Side-chain replacements in a minibinder against a peptidase inhibitor family I36 protein

The starting design was a 63-residue minibinder that laid its first and third helices against a loop-rich surface of the target, a peptidase inhibitor family I36 protein from Actinomycetes. All structures and binding effects described here were computed, not measured.

Target sequence: MLSKAKAGLAAVMAGGLLTLGAGMGTAHATPTGEAFTQQARAAHLTQAQTKSLRSEVDRYLKATGGRQVALNEIDLGGKGKVLVAIPGEAHPRDFASGAGMRPAYDPCLQGSLYNGYFCAYSQADYQGSEQQMYYCQSYAMNFGRGGSWINNQTQGRQARMYGKYGDLLYTTPGAYSSDSNGDWYYVWSVRPC

Starting design: QEFTLDAEDRDYFESRLERLLERGSPEIREALRELKRAVRSGRFDEADYIEFNRLRAEIRASQ

Modelled complex:
Amino acid sequence: MLSKAKAGLAAVMAGGLLTLGAGMGTAHATPTGEAFTQQARAAHLTQAQTKSLRSEVDRYLKATGGRQVALNEIDLGGKGKVLVAIPGEAHPRDFASGAGMRPAYDPCLQGSLYNGYFCAYSQADYQGSEQQMYYCQSYAMNFGRGGSWINNQTQGRQARMYGKYGDLLYTTPGAYSSDSNGDWYYVWSVRPC
Amino acid sequence: QEFTLDAEDRDYFESRLERLLERGSPEIREALRELKRAVRSGRFDEADYIEFNRLRAEIRASQ
């Protein structure tokens, strides 16, 4: 806790993380890790891209306690999601229905106005990894320096950003609003409401 | 301690503040210079971050 633990996502490591090796022991079970490996192959990811993406996803999994539901997608208890971008790519891909060949749908960039979403991005200009938040509740935030956000909540609704000890750091303007050159450095949680 | 910036974070915030100084009004620029001094000393705490957000919001509203 002594130093900023919200590691800058600026550095991507090709750690020696390999296959998940989940149990293939049952006759009909395919491990979830094997399904995600197949998604990487179907998308023709390089070994370096796959390692980098897996490393980023593992970090977010540990930080959020969420559940991985696709190679790059983490479910946040049915109340939001994290879509992890391959380092160097502007937008996360759709590995589930898009076979990793096109960007994932973004309700803040592509959805109707005031559709209830607050979207946080790890990089400026609505790029990088993304956390999509729909409910009026606290969401842990795990982005580092820089970032951006789109407030596409119900018209006039604000989002509030909190520090490690619960201090209010910033309140956004009401929806619709955005900041293409924001910052998440001290932000530990967001309440879109 | 947990609000003390390492060298990479100092460089990052210093760069952000320098770009904001190009766009701020005279009053906003003085507040930005105070934040830049805090960043350079490594004393950029939560109160400074709150002020950083406030000044950024004011500049955005004036664009």

The binder's first helix faced target residues R145, G146 and the loop around D183 and Y185. Its third helix ran from target Y186 past L169 and Y170 to D179. Throughout, residues numbered up to 63 belong to the binder, and higher numbers to the target.

The first variant was Y49→H + F52→Y, both in the third helix. Y49 had nestled among L169, D183, Y186 and V187, hydrogen bonding to D183 and the loop backbone, while F52 grazed D183. Predicted engagement with the target faded sharply. No reliable pose emerged, but histidine may have been too short to fill the tyrosine's place.

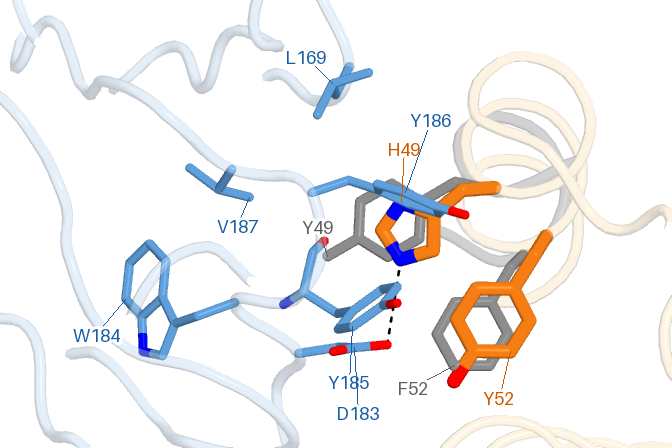
Y49→H + F52→Y near target L169, D183 and Y186, with old side chains gray, new ones orange and target residues blue. Each close-up shows one of several predicted models, with close polar atoms joined by dashes; some don't hold up in repeat predictions, and the text doesn't count them.

F13→I + I50→M altered a first-helix ring resting on Y185 and a third-helix side chain resting on L169. With these in place, the binder was predicted to fall far short of the starting design. It could not be placed with confidence; either hydrophobic contact may have depended on shape.

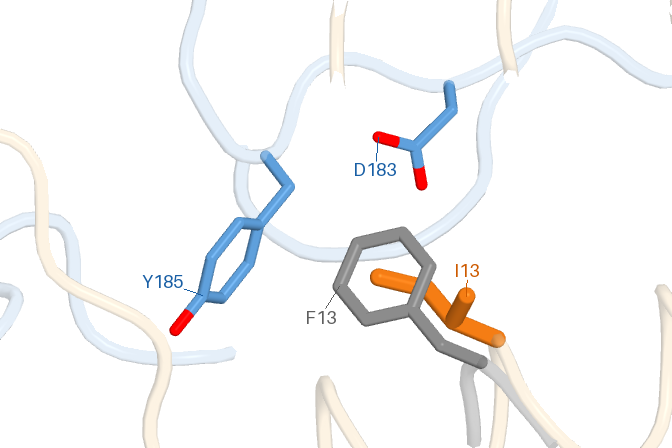
F13→I laid onto the earlier pose, beside target D183 and Y185.

In E2→V + R16→T, the loop glutamate had hydrogen bonded to Y165, and the first-helix arginine to the backbone of N181 and G182. The computed binding outlook was strongly negative. The pose was uncertain, though threonine probably could not reach the backbone as arginine had.

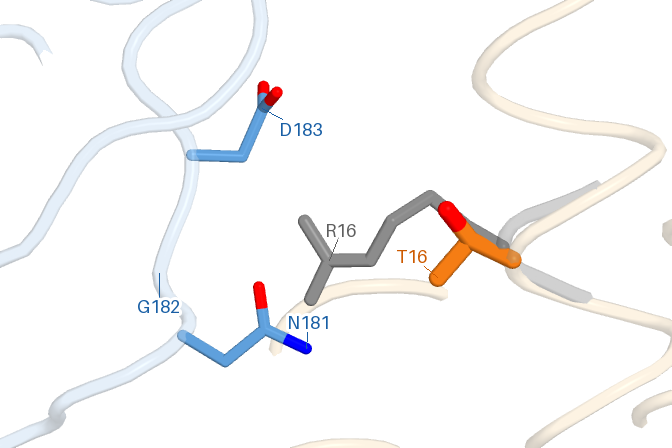
R16→T laid onto the earlier pose, beside target N181, G182 and D183.

E2→L + F52→Y revisited the bond to Y165 and the glancing contact with D183. For predicted binding, the pair was highly detrimental. L2 found no lasting partner, Y52 still only grazed D183, and Y49 lost its hydrogen bonds to the D183 side chain and Y185 backbone. Those polar losses may explain the decline.

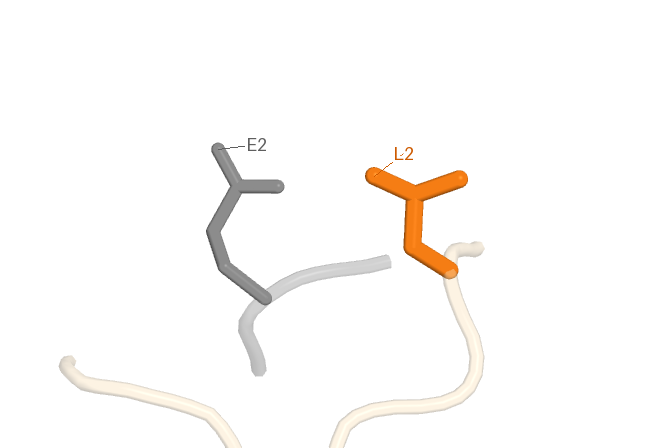
E2→L, with the old binder laid onto the new pose and no target residue near enough to draw.

Q1→R + Y49→F changed the first residue, which had no stable contact, and removed the hydroxyl linking Y49 to the target loop. Incorporating both greatly reduced predicted affinity. R1 lay against W188, and F49 kept the tyrosine's packing without its hydrogen bonds, suggesting that the ring alone was insufficient.

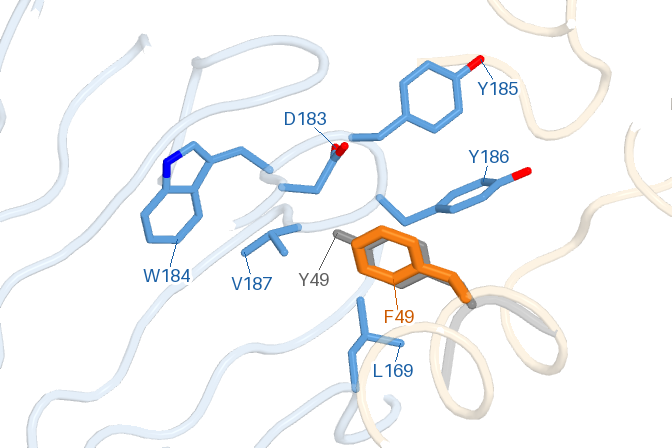
Y49→F among target L169, D183, Y186 and V187.

Next came Y12→F + R60→L. In the first helix, Y12 had lain against R145 and hydrogen bonded to D183 and the G146 backbone; in the third, R60 had bonded to Y170 and formed a salt bridge with D179. The computed outcome was a large loss relative to the starting design. No dependable pose was found, perhaps because neither new side chain could make those polar links.

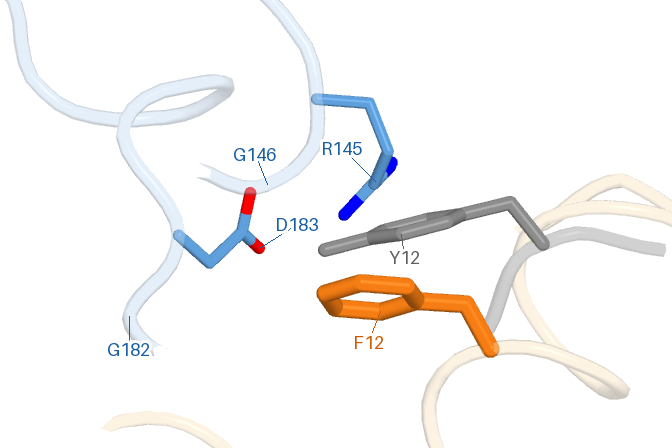
Y12→F beside target R145, G146 and D183.

Q1→R + N53→W involved the unengaged first residue and a third-helix asparagine that had touched Y170 and bonded to the L169 backbone. Predicted engagement intensified, and this became the best design so far. R1 rested on Y165 and formed a salt bridge with D167, while W53 covered M161, Y170 and D183. Charge pairing, greater hydrophobic burial or both may have outweighed the backbone hydrogen bonds lost at positions 44, 49 and 53.

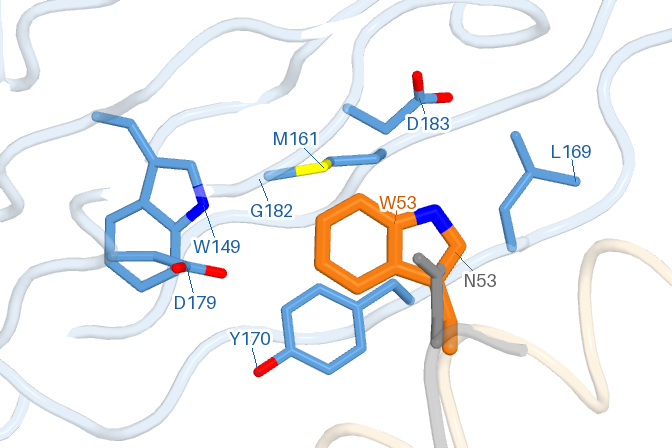
N53→W among target M161, L169, Y170 and D183.

On that background, W53→L + A57→H replaced the tryptophan lying over M161, Y170 and D183, and an alanine one turn along that just brushed Y170. With these in place, the binder was predicted to outperform the best design so far, and both were carried forward with R1. L53 fitted against L169 and Y170, while H57 hydrogen bonded to Y170 and packed against it and P173. Leucine plausibly kept the hydrophobic patch covered while histidine extended the interface, although their contributions were not separated.

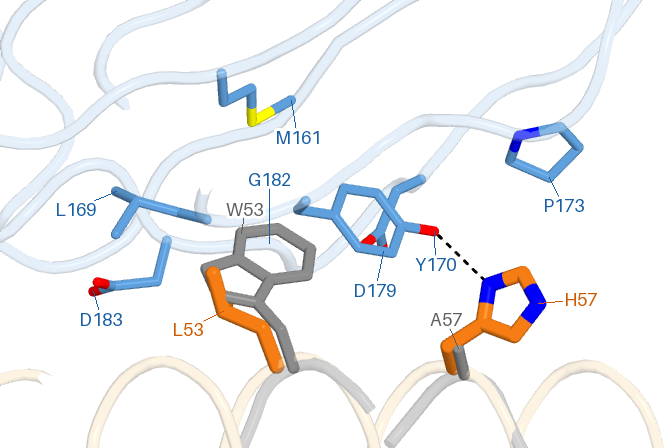
W53→L + A57→H beside target L169, Y170 and P173.

Y49→F + F52→Y took the hydroxyl from the ring bonded to the target loop and added one to the ring now packed against D183. The computed outlook was negative. F49 retained only its packing, while Y52 hydrogen bonded to D183, apparently an incomplete substitute for the bonds of Y49.

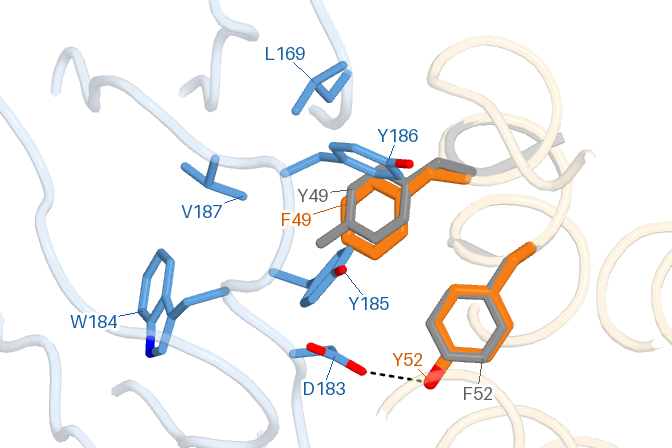
Y49→F + F52→Y near target L169, D183, Y185 and Y186.

D45→N + F52→Y paired a loop position lacking any stable target contact with the same ring against D183. As far as predicted binding went, the pair was roughly neutral, and it was not kept. N45 stayed unengaged and Y52 again bonded to D183. That carboxylate already had partners in Y12 and Y49, so another may have added little.

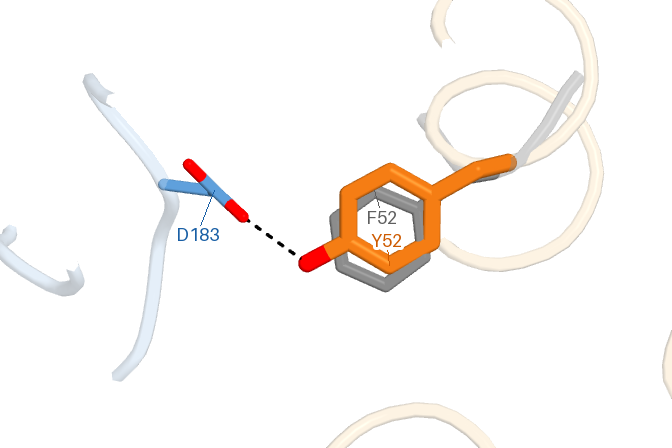
F52→Y beside target D183.

In E2→S + Y49→F, the glutamate no longer had a regular partner, whereas the tyrosine bonded to D183 and the backbone of D183, Y185 and Y186. Incorporating the pair sharply lowered expected affinity. S2 was also unengaged, and F49 packed without hydrogen bonding, making the missing hydroxyl the likelier cause.

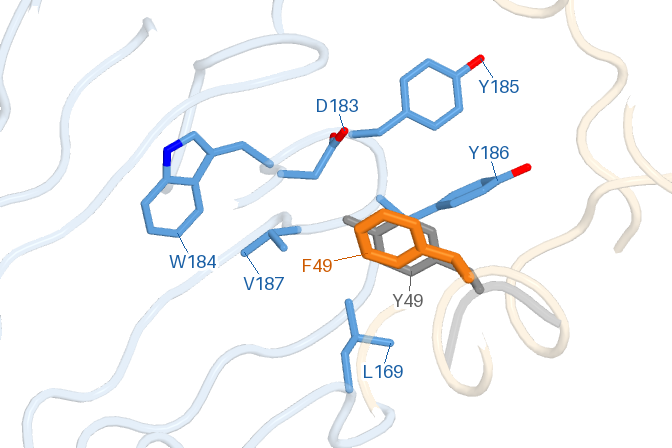
Y49→F beside target D183, Y185 and Y186.

Y49→F + R60→N altered that loop-bound tyrosine and the arginine that now held D179 and the S178 backbone. Against the best design so far, the modelled outcome was a heavy loss. N60 scarcely reached D179 and F49 again only packed, so weakened polar anchoring at either site could have contributed.

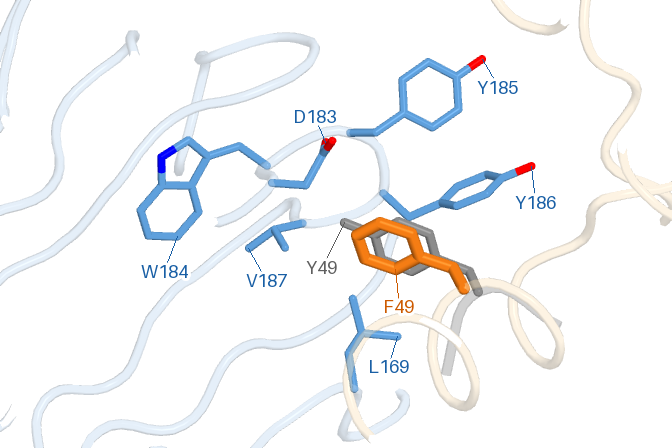
Y49→F with target L169 and the loop from D183 to V187.

F3→D + Y49→F combined the same tyrosine replacement with a change to a loop ring lying against Y185 and Y186. Predicted engagement faded steeply. D3 made no lasting contact, and R1 let go of Y165 and D167. A small charged residue probably suited the aromatic surface poorly, compounding the loss of the hydroxyl.

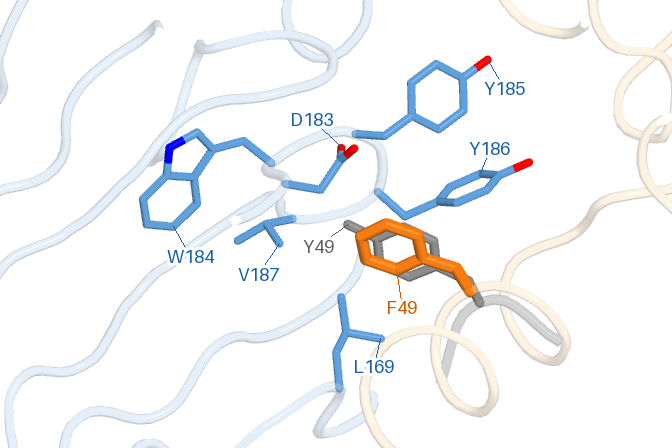
Y49→F near target D183, W184, Y185 and Y186.

I50→V + R60→F changed the third helix where it met L169 and, farther along, S178 and D179. With both in place, the binder was predicted to underperform the best design so far by a wide margin. V50 still touched L169, but F60 had no stable partner, pointing to the lost salt bridge and backbone bond as the likelier cause.

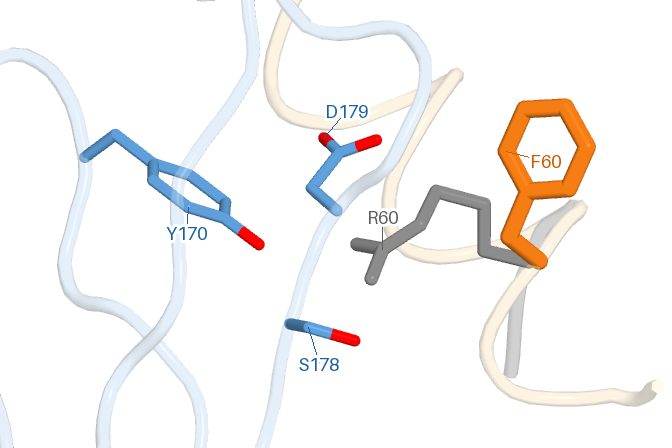
R60→F near target Y170, S178 and D179.

In D9→G + L53→V, the first-helix aspartate had formed a salt bridge with R145 and a hydrogen bond to Y185, and the leucine had covered L169 and Y170. The predicted outlook was strongly negative. The binder shifted: G9 hardly met its former partners, V53 touched only Y170, and Y12 lost its contact with R145 and its bond to G146. Glycine may also have loosened the helix.

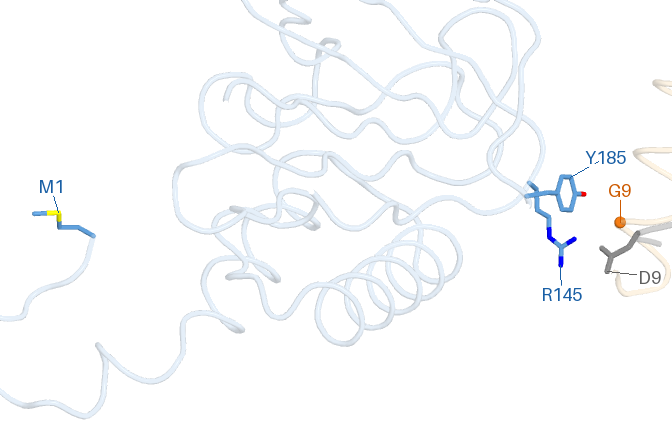
D9→G beside target R145 and Y185.

Y12→Q + I50→L replaced the ring spanning R145, G146 and D183, and the isoleucine against L169. For computed binding, the combination was severely detrimental. Without a trustworthy pose, contacts could not explain the result, though glutamine would be expected to lose the ring's broad packing.

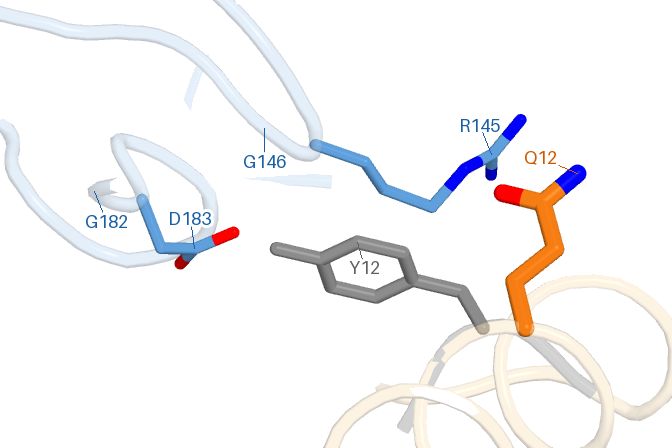
Y12→Q laid onto the earlier pose, near target R145, G146 and D183.

The best design overall carried Q1→R + N53→L + A57→H relative to the start. It was predicted to bind far better than the starting design, with a confidently modelled interface.

Final design: REFTLDAEDRDYFESRLERLLERGSPEIREALRELKRAVRSGRFDEADYIEFLRLRHEIRASQ

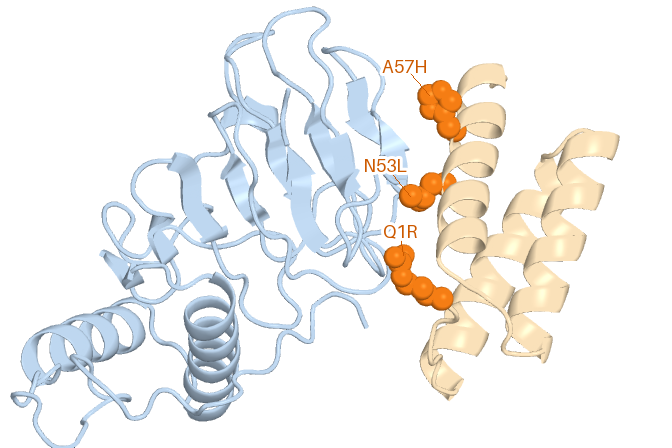
The final complex, with the target pale blue, the binder pale orange and the side chains from Q1→R + N53→L + A57→H as orange spheres.

The predictions favored a binder that combined packing with hydrogen bonds around target D183. The evidence was strongest for tyrosine at binder position 49, since every variant lacking it fared worse. Less directly, they supported tyrosine at 12, a long hydrogen-bond donor at 16, and complementary charges: D9 facing R145, R60 facing D179 and possibly R1 facing D167. They also favored aromatic rings at 3 and 13 against the Y185 and Y186 patch, hydrophobic residues at 50 and 53 over L169 and Y170, and histidine at 57 beside Y170 and P173.

Because replacements came in pairs, these individual assignments remained inferences. Taken together, the predictions argued against removing the tyrosine hydroxyls, exchanging salt-bridging residues for short or nonpolar ones, and placing an acid against the target's aromatic patch.